# Substitutions in a minibinder against a Nitrososphaerota nitroreductase

Target nitroreductase sequence, possibly a single domain: MQPGAFRAILVTKGRKTGKEHAVWLRAVSYDNMVYFSRRNEHSDWLKNALVNHTVRVEWDNRSHSGVASLVTDRVLAQKISELKYPGEERAQEVRIVLQIRLDDMNNG

Starting binder sequence, 69 residues: MTEEERQRESAAIMAARVADYVRGHPDSRRLRRLKRRIERAARRGDFARVWRLYMRAFRVANPGRGDRD

The two are predicted to dock like this:
């Protein structure tokens, strides 16, 4: 998978209801992982993924299951911003970053 | 697992999610129609159409859910 930004649906489970919550986001592919980022911690998808780490990521006619974790390495977090916003001022931001390890090692 | 099998599994997941959208919006004729069309496209193996119809159903059920950059 080529490094860079793409649009995907992130599916999380509601932390109180257990119901699926789906949101259309700009994602980043890097080093065989998928990343999502936000400037703050208030998004439901971020809160949901940190409580129930089992998520789905959907793009290009496919739905993939994966396991979410918080990125704690500031260098990696900034690298994700560089890939998300190439050539922009936002590329320098160290955001809150969610890493998704996809269970499916071969997506076709 | 072949690529077709992976796409068929993905289409089934999307169809099931649209069925949930219909249950959550019982008065929506548009969602019921989209569900039938998705199911028909999946049976034919037209996975690109499944994706397009799923994206449309997603937007109907989740208005304004495009995240800010």
């Amino acid at each position: 998978m080529q490094p860079g930004a793409f649009r995907a649906i992130l599916v999380t489970k509601g932390r109180k209801t257990g119901k699926e919550h789906a949101v259309w986001l700009r994602a980043v592919s890097y080093d065989n992982m998928v990343y999502f980022s936000r400037r703050n911690e208030h998004s439901d998808w971020l809160k949901n993924a940190l409580v129930n780490h089992t998520v789905r990521v959907e793009w290009d006619n496919r739905s993939h299951s994966g396991v979410a974790s918080l990125v704690t390495d500031r260098v990696l977090a900034q690298k994700i911003s560089e890939l998300k916003y190439p050539g922009e001022e936002r590329a320098q931001e160290v955001r809150i970053v969610l890493q998704i390890r996809l269970d499916d090692m071969n997506n076709g | 697992m072949t690529e077709e099998e992976r796409q068929r599994e993905s289409a089934a997941i999307m169809a099931a999610r649209v069925a949930d959208y219909v249950r959550g919006h019982p008065d929506s004729r548009r969602l019921r129609r989209l569900k039938r069309r998705i199911e028909r496209a999946a049976r034919r193996g037209d996975f690109a159409r499944v994706w397009r119809l799923y994206m449309r159903a997603f937007r109907v059920a989740n208005p304004g859910r495009g995240d800010r950059d």

The site lay mainly on the target's strands. Binder helix 3 covered a nonpolar patch formed by target I9, A22, V23 and W24, helix 1 met the polar region around target E58 and R62, and the C-terminal tail reached toward a group of target arginines.

All structures and outcomes were computed, so experiments might show different effects. Each variant was made from the baseline, the best design up to that point, and compared with it.

## M to V at position 55

Binder M55, in helix 3, rested against target I9 and W24. For binding, the substitution was predicted to be detrimental. The variant could not be placed reliably on the target, perhaps because the shorter valine left the nonpolar patch underfilled in this background.

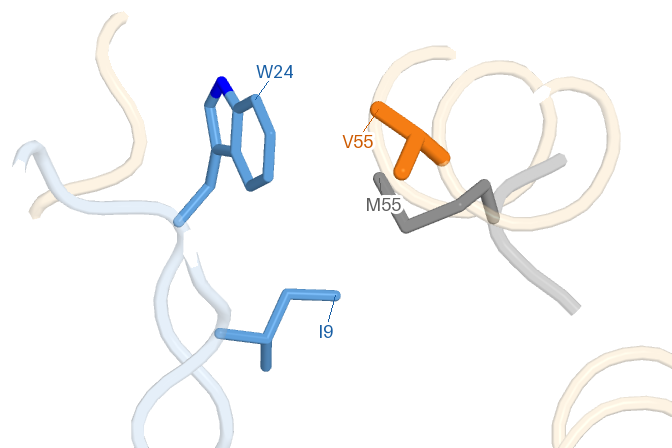
M to V at position 55, with the old side chain in gray, the new one in orange, and target I9 and W24 in blue. Each close-up shows one of several predicted models, with close polar atoms joined by dashes; some don't hold up in repeat predictions, and the text doesn't count them.

## M to V at position 55 and F to V at position 58

This variant also replaced binder F58, which lay against target I9, A22 and V23. Of the two designs, the variant was the better predicted binder, and it became the baseline.

V55 kept target W24, and V58 kept target I9 and A22. Binder W51 and R59 gained packing against target I9 and W24, respectively, while binder S10 lost its contacts. Since V55 alone had been unfavorable, shrinking position 58 may have let the helix settle closer. V58 was not tested without V55.

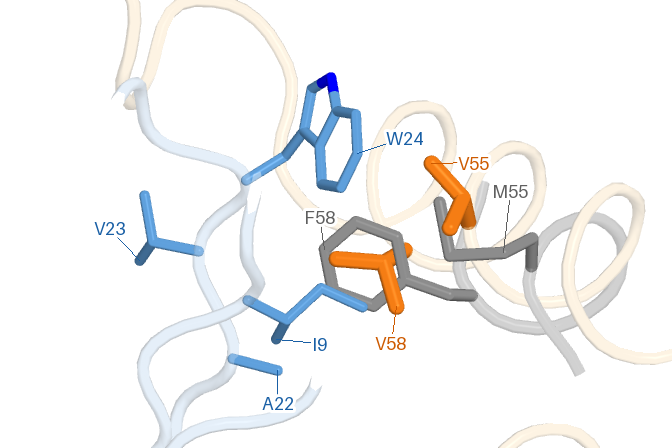
M to V at position 55 and F to V at position 58, beside target I9, A22, V23 and W24.

## Y to M at position 54

Binder Y54, in helix 3, contacted target I9 and hydrogen-bonded to target E58. The methionine sequence was predicted to bind far more loosely. No dependable pose emerged, suggesting that a flexible, nonpolar chain could not replace the rigid ring and its hydroxyl.

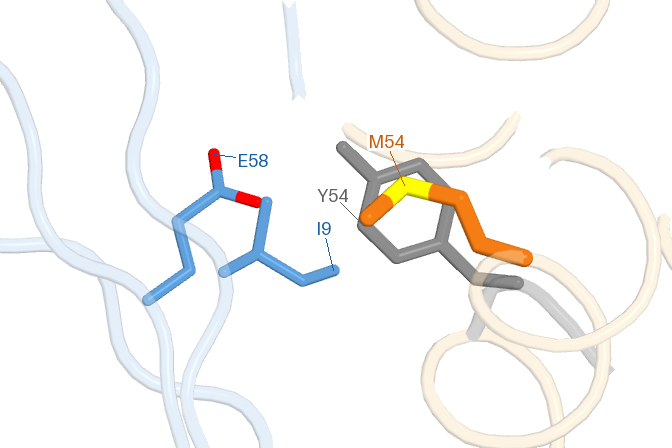
Y to M at position 54, overlaid on the baseline pose with target I9 and E58.

## R to Q at position 17

Binder R17, in helix 1, formed salt bridges with target E20 and E58, close to target R56. The computed verdict was strong destabilization of binding. The variant's placement was uncertain, probably because neutral glutamine could not preserve the ion pairs.

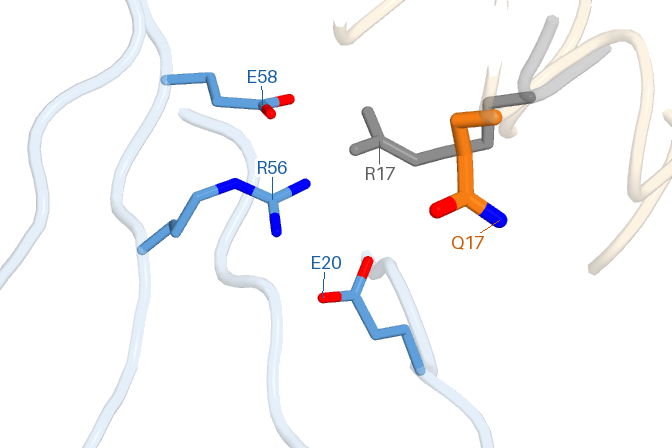
R to Q at position 17, near target E20, R56 and E58.

## Q to P at position 7

Binder Q7 only grazed target N61. The substitution was predicted to impair binding severely, and no clear pose was found. Proline lacks a backbone amide hydrogen, so the likely cause was distortion of helix 1 rather than loss of so slight a contact.

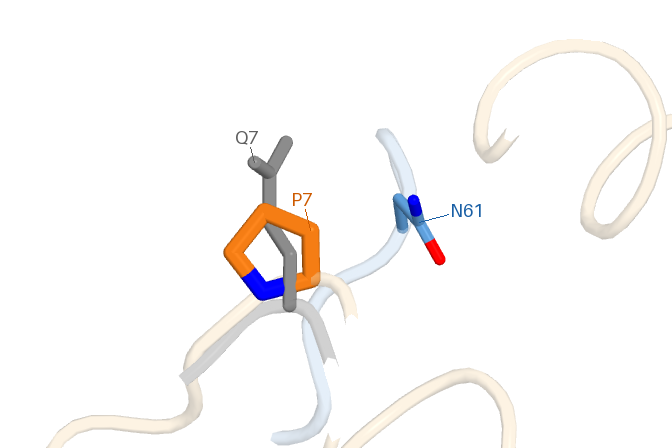
Q to P at position 7, beside target N61.

## D to L at position 69

Binder D69, at the tail's end, formed salt bridges with target R39 and R95. In terms of modelled binding, leucine was detrimental. L69 merely brushed target R7 and R90. New packing by binder M14 and W51 apparently did not offset the lost charge pairing.

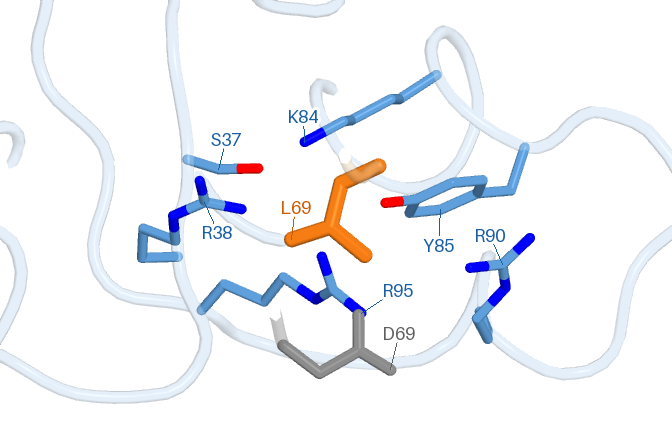
D to L at position 69, with the baseline overlaid on the new pose near target R38, R90 and R95.

## R to Y at position 17 and R to H at position 68

Binder R17 paired with target E20 and E58, while binder R68 made a backbone hydrogen bond to the like-charged target R38. Between baseline and variant, the baseline was by far the better predicted binder. The variant had no reliable pose. Lost salt bridges were a plausible cause, but this comparison could not separate the substitutions.

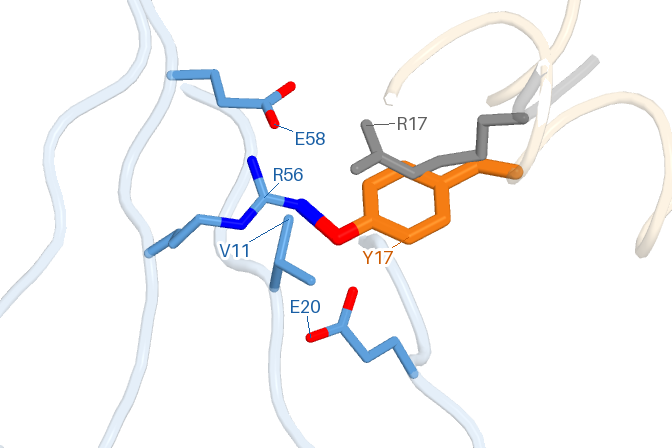
R to Y at position 17, among target V11, E20, R56 and E58.

## E to L at position 3

Binder E3, early in helix 1, formed a salt bridge with target R62. The leucine sequence was expected to bind much more weakly. Its position on the target was unresolved, consistent with the ion pair anchoring this end of the helix.

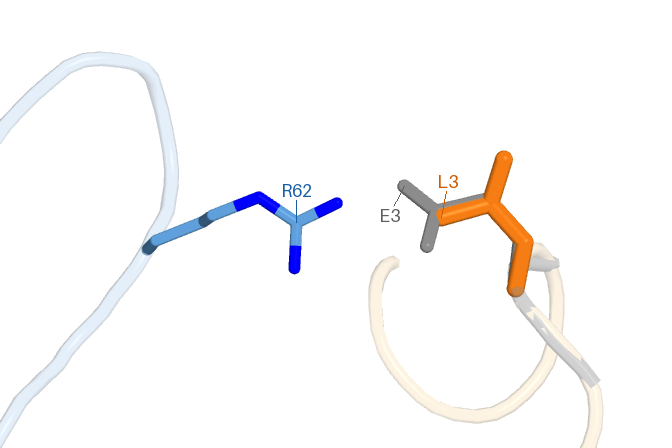
E to L at position 3, overlaid on the baseline pose with target R62.

## R to Y at position 17

Here binder R17, the partner of target E20 and E58, was replaced alone. The change was computed to be strongly destabilizing for binding, with no trustworthy pose. Tyrosine thus sufficed for a large loss without H68, presumably because it lacked the positive charge.

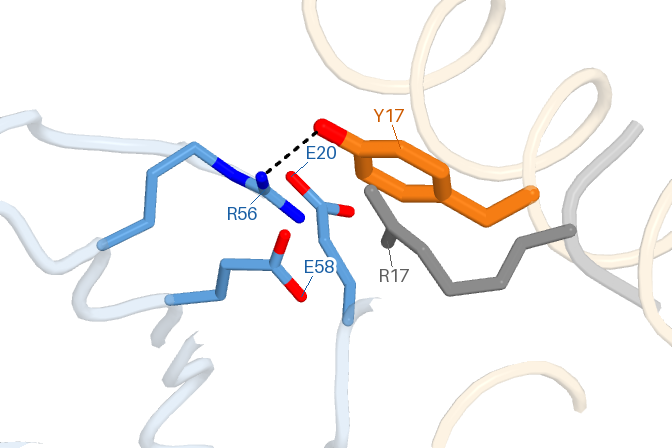
R to Y at position 17, near target E20, R56 and E58.

## N to Q at position 62

Binder N62, just beyond helix 3, hydrogen-bonded to the backbone of target A22. The substitution made no clear difference to predicted binding and was not kept. Q62 only skimmed target A22 and V23, but binder M14 gained contact with target N61, possibly compensating.

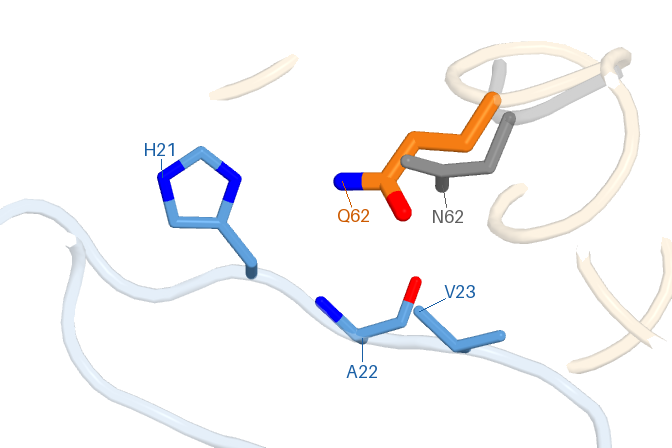
N to Q at position 62, beside target H21, A22 and V23.

## G to M at position 66

Binder G66, in the tail, lightly touched target V23, W24, L25 and R38. As far as predicted binding went, methionine was detrimental. M66 kept only a faint contact with target W24, although binder Q7, M14 and W51 gained contacts. The tail may have needed glycine's small size or flexibility.

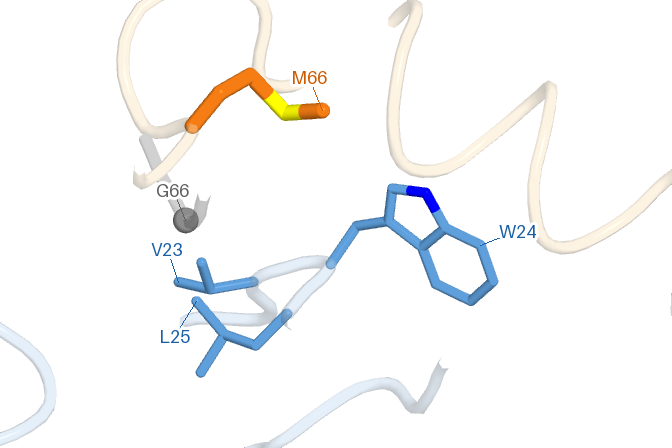
G to M at position 66, beside target V23, W24 and L25.

## R to K at position 65

Binder R65, in the tail, made marginal contact with target H21 and D44. Neither design was the better predicted binder, so the baseline stood. K65 formed a salt bridge with target D44, and helix 1 gained contacts with target N61. These gains did not explain the unchanged outcome.

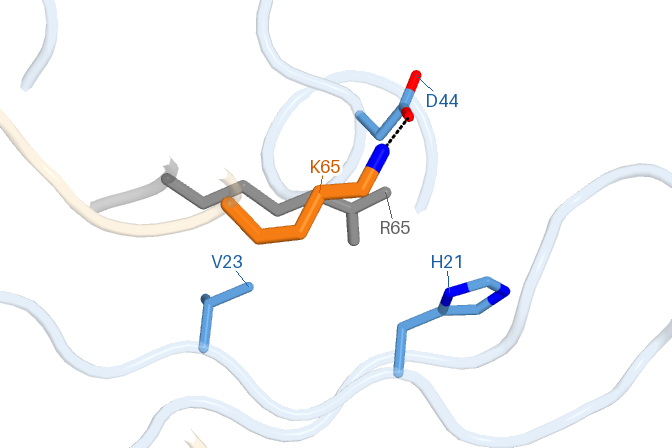
R to K at position 65, near target H21, V23 and D44.

## R to D at position 6

Binder R6, in helix 1, hydrogen-bonded to the backbone of target N61 and lay against target R62 despite their like charges. The aspartate sequence was modelled as binding far more loosely and could not be placed with confidence. Arginine's reach and hydrogen-bond donors probably mattered more than opposing the charge of target R62.

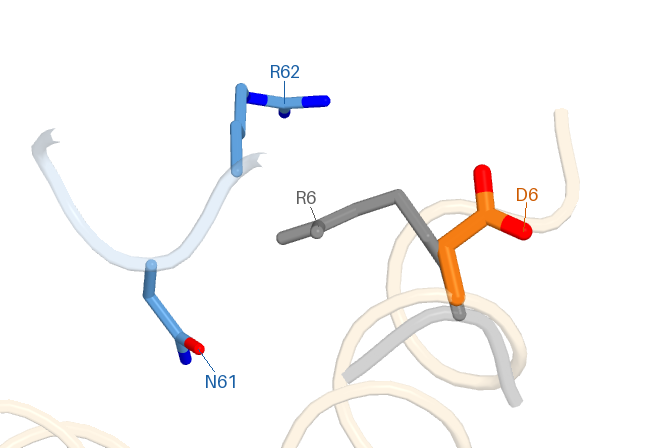
R to D at position 6, overlaid on the baseline pose with target N61 and R62.

## G to N at position 64

Binder G64, in the tail, had no persistent target contact. The substitution was predicted to stabilize binding and entered the baseline. N64 also lacked a steady contact, but binder D67 gained a salt bridge with target R38 and hydrogen bonds to target S43 and W45. Binder R68 also lost its like-charge approach to target R38. Asparagine may have acted indirectly by reshaping the tail.

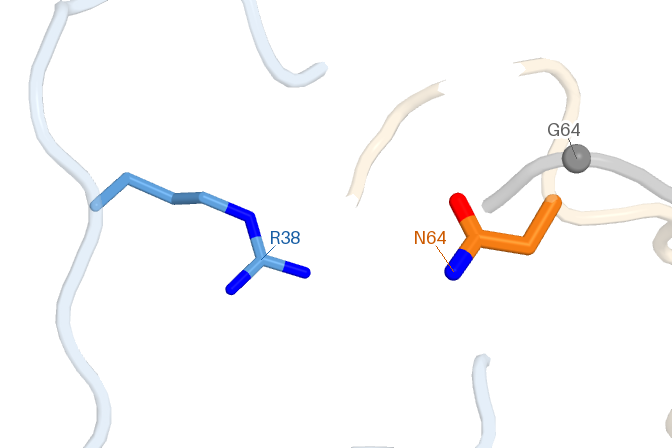
G to N at position 64, shown with target R38.

## R to F at position 59

Binder R59, in helix 3, leaned on target W24. The substitution was expected to impair binding greatly. F59 still met target W24, but the pose shifted: binder S10 lost a hydrogen bond to target N61, while binder M14 and W51 gained packing. The rigid ring may have displaced the helix where flexible arginine had fitted.

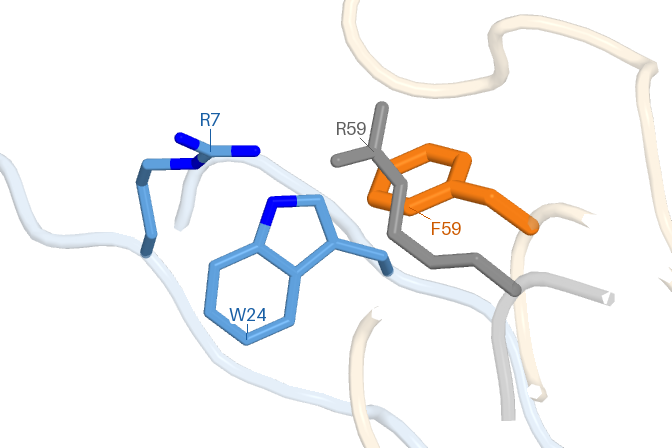
R to F at position 59, near target R7 and W24.

## R to G at position 68

Binder R68 now scarcely reached target R38. For computed binding, glycine was beneficial, and it was carried forward. G68 made a backbone hydrogen bond to target K84, binder D69 bonded to the backbone of target R26, and binder V58 reached target V23. Binder D67 lost its links to target R38 and S43, and binder S10 its bond to target N61. Removing a bulky positive residue probably helped the tail fit this basic surface.

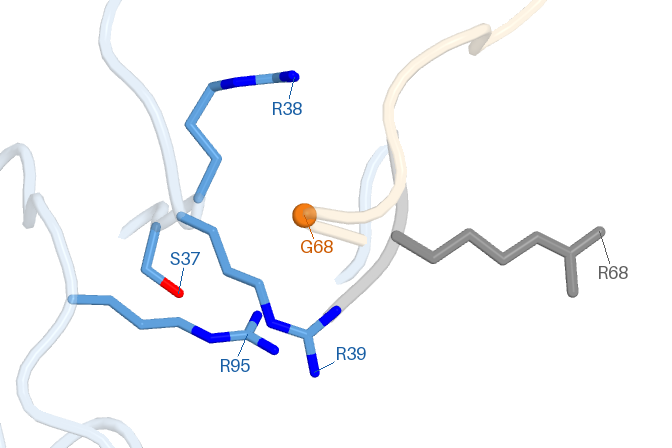
R to G at position 68, with the earlier binder overlaid on the new pose near target S37, R38, R39 and R95.

## R to D at position 17

In this baseline, binder R17 paired with target E58, close to target R56. Of the two designs, predictions strongly favored the baseline. No credible pose was obtained, and repulsion from target E20 and E58 likely outweighed any attraction to target R56.

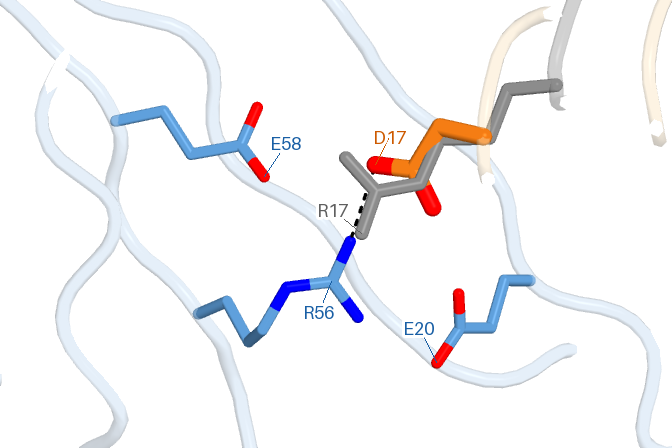
R to D at position 17, near target E20, R56 and E58.

## D to K at position 69

Binder D69 paired with target R7 and hydrogen-bonded to the backbone of target R26. The lysine sequence was predicted to bind much less tightly. K69 instead made a backbone hydrogen bond to target Y85, and binder R6 lost its bond to target N61. As with leucine, the acidic group was gone, and the positive charge probably added repulsion.

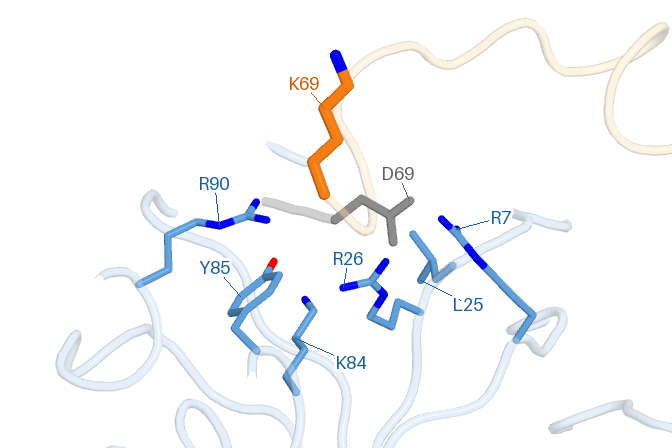
D to K at position 69, among target R7, R26, K84, Y85 and R90.

## Resulting design and site preferences

Best design overall: MTEEERQRESAAIMAARVADYVRGHPDSRRLRRLKRRIERAARRGDFARVWRLYVRAVRVANPNRGDGD

This design carried M to V at position 55, F to V at position 58, G to N at position 64 and R to G at position 68. It was predicted to bind far better than the starting design, with a confidently modelled interface.

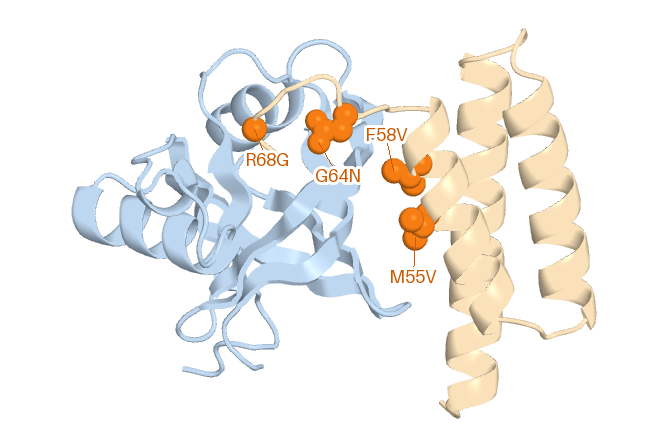
The whole final complex, with the target in pale blue, the binder in pale orange and the substituted side chains as orange spheres.

On helix 3, the predictions favored an aromatic hydrogen-bond donor at position 54, facing target I9 and E58. Binder W51 packed alongside it but was never varied. Small nonpolar residues at positions 55 and 58 suited the nonpolar patch as a pair, whereas valine at 55 alone and phenylalanine in place of R59 were disfavored.

On helix 1, they favored an acid at position 3 for target R62, arginine at 6 for the backbone of target N61, and arginine at 17 for target E58. Every replacement tried at those positions was costly, as was proline at 7.

In the tail, they favored asparagine at position 64, glycines at 66 and 68, and an acid at 69 facing the target's arginines, while positions 62 and 65 tolerated conservative substitutions. The features to avoid there were bulk at 66 and a nonpolar or, especially, positive side chain at 69.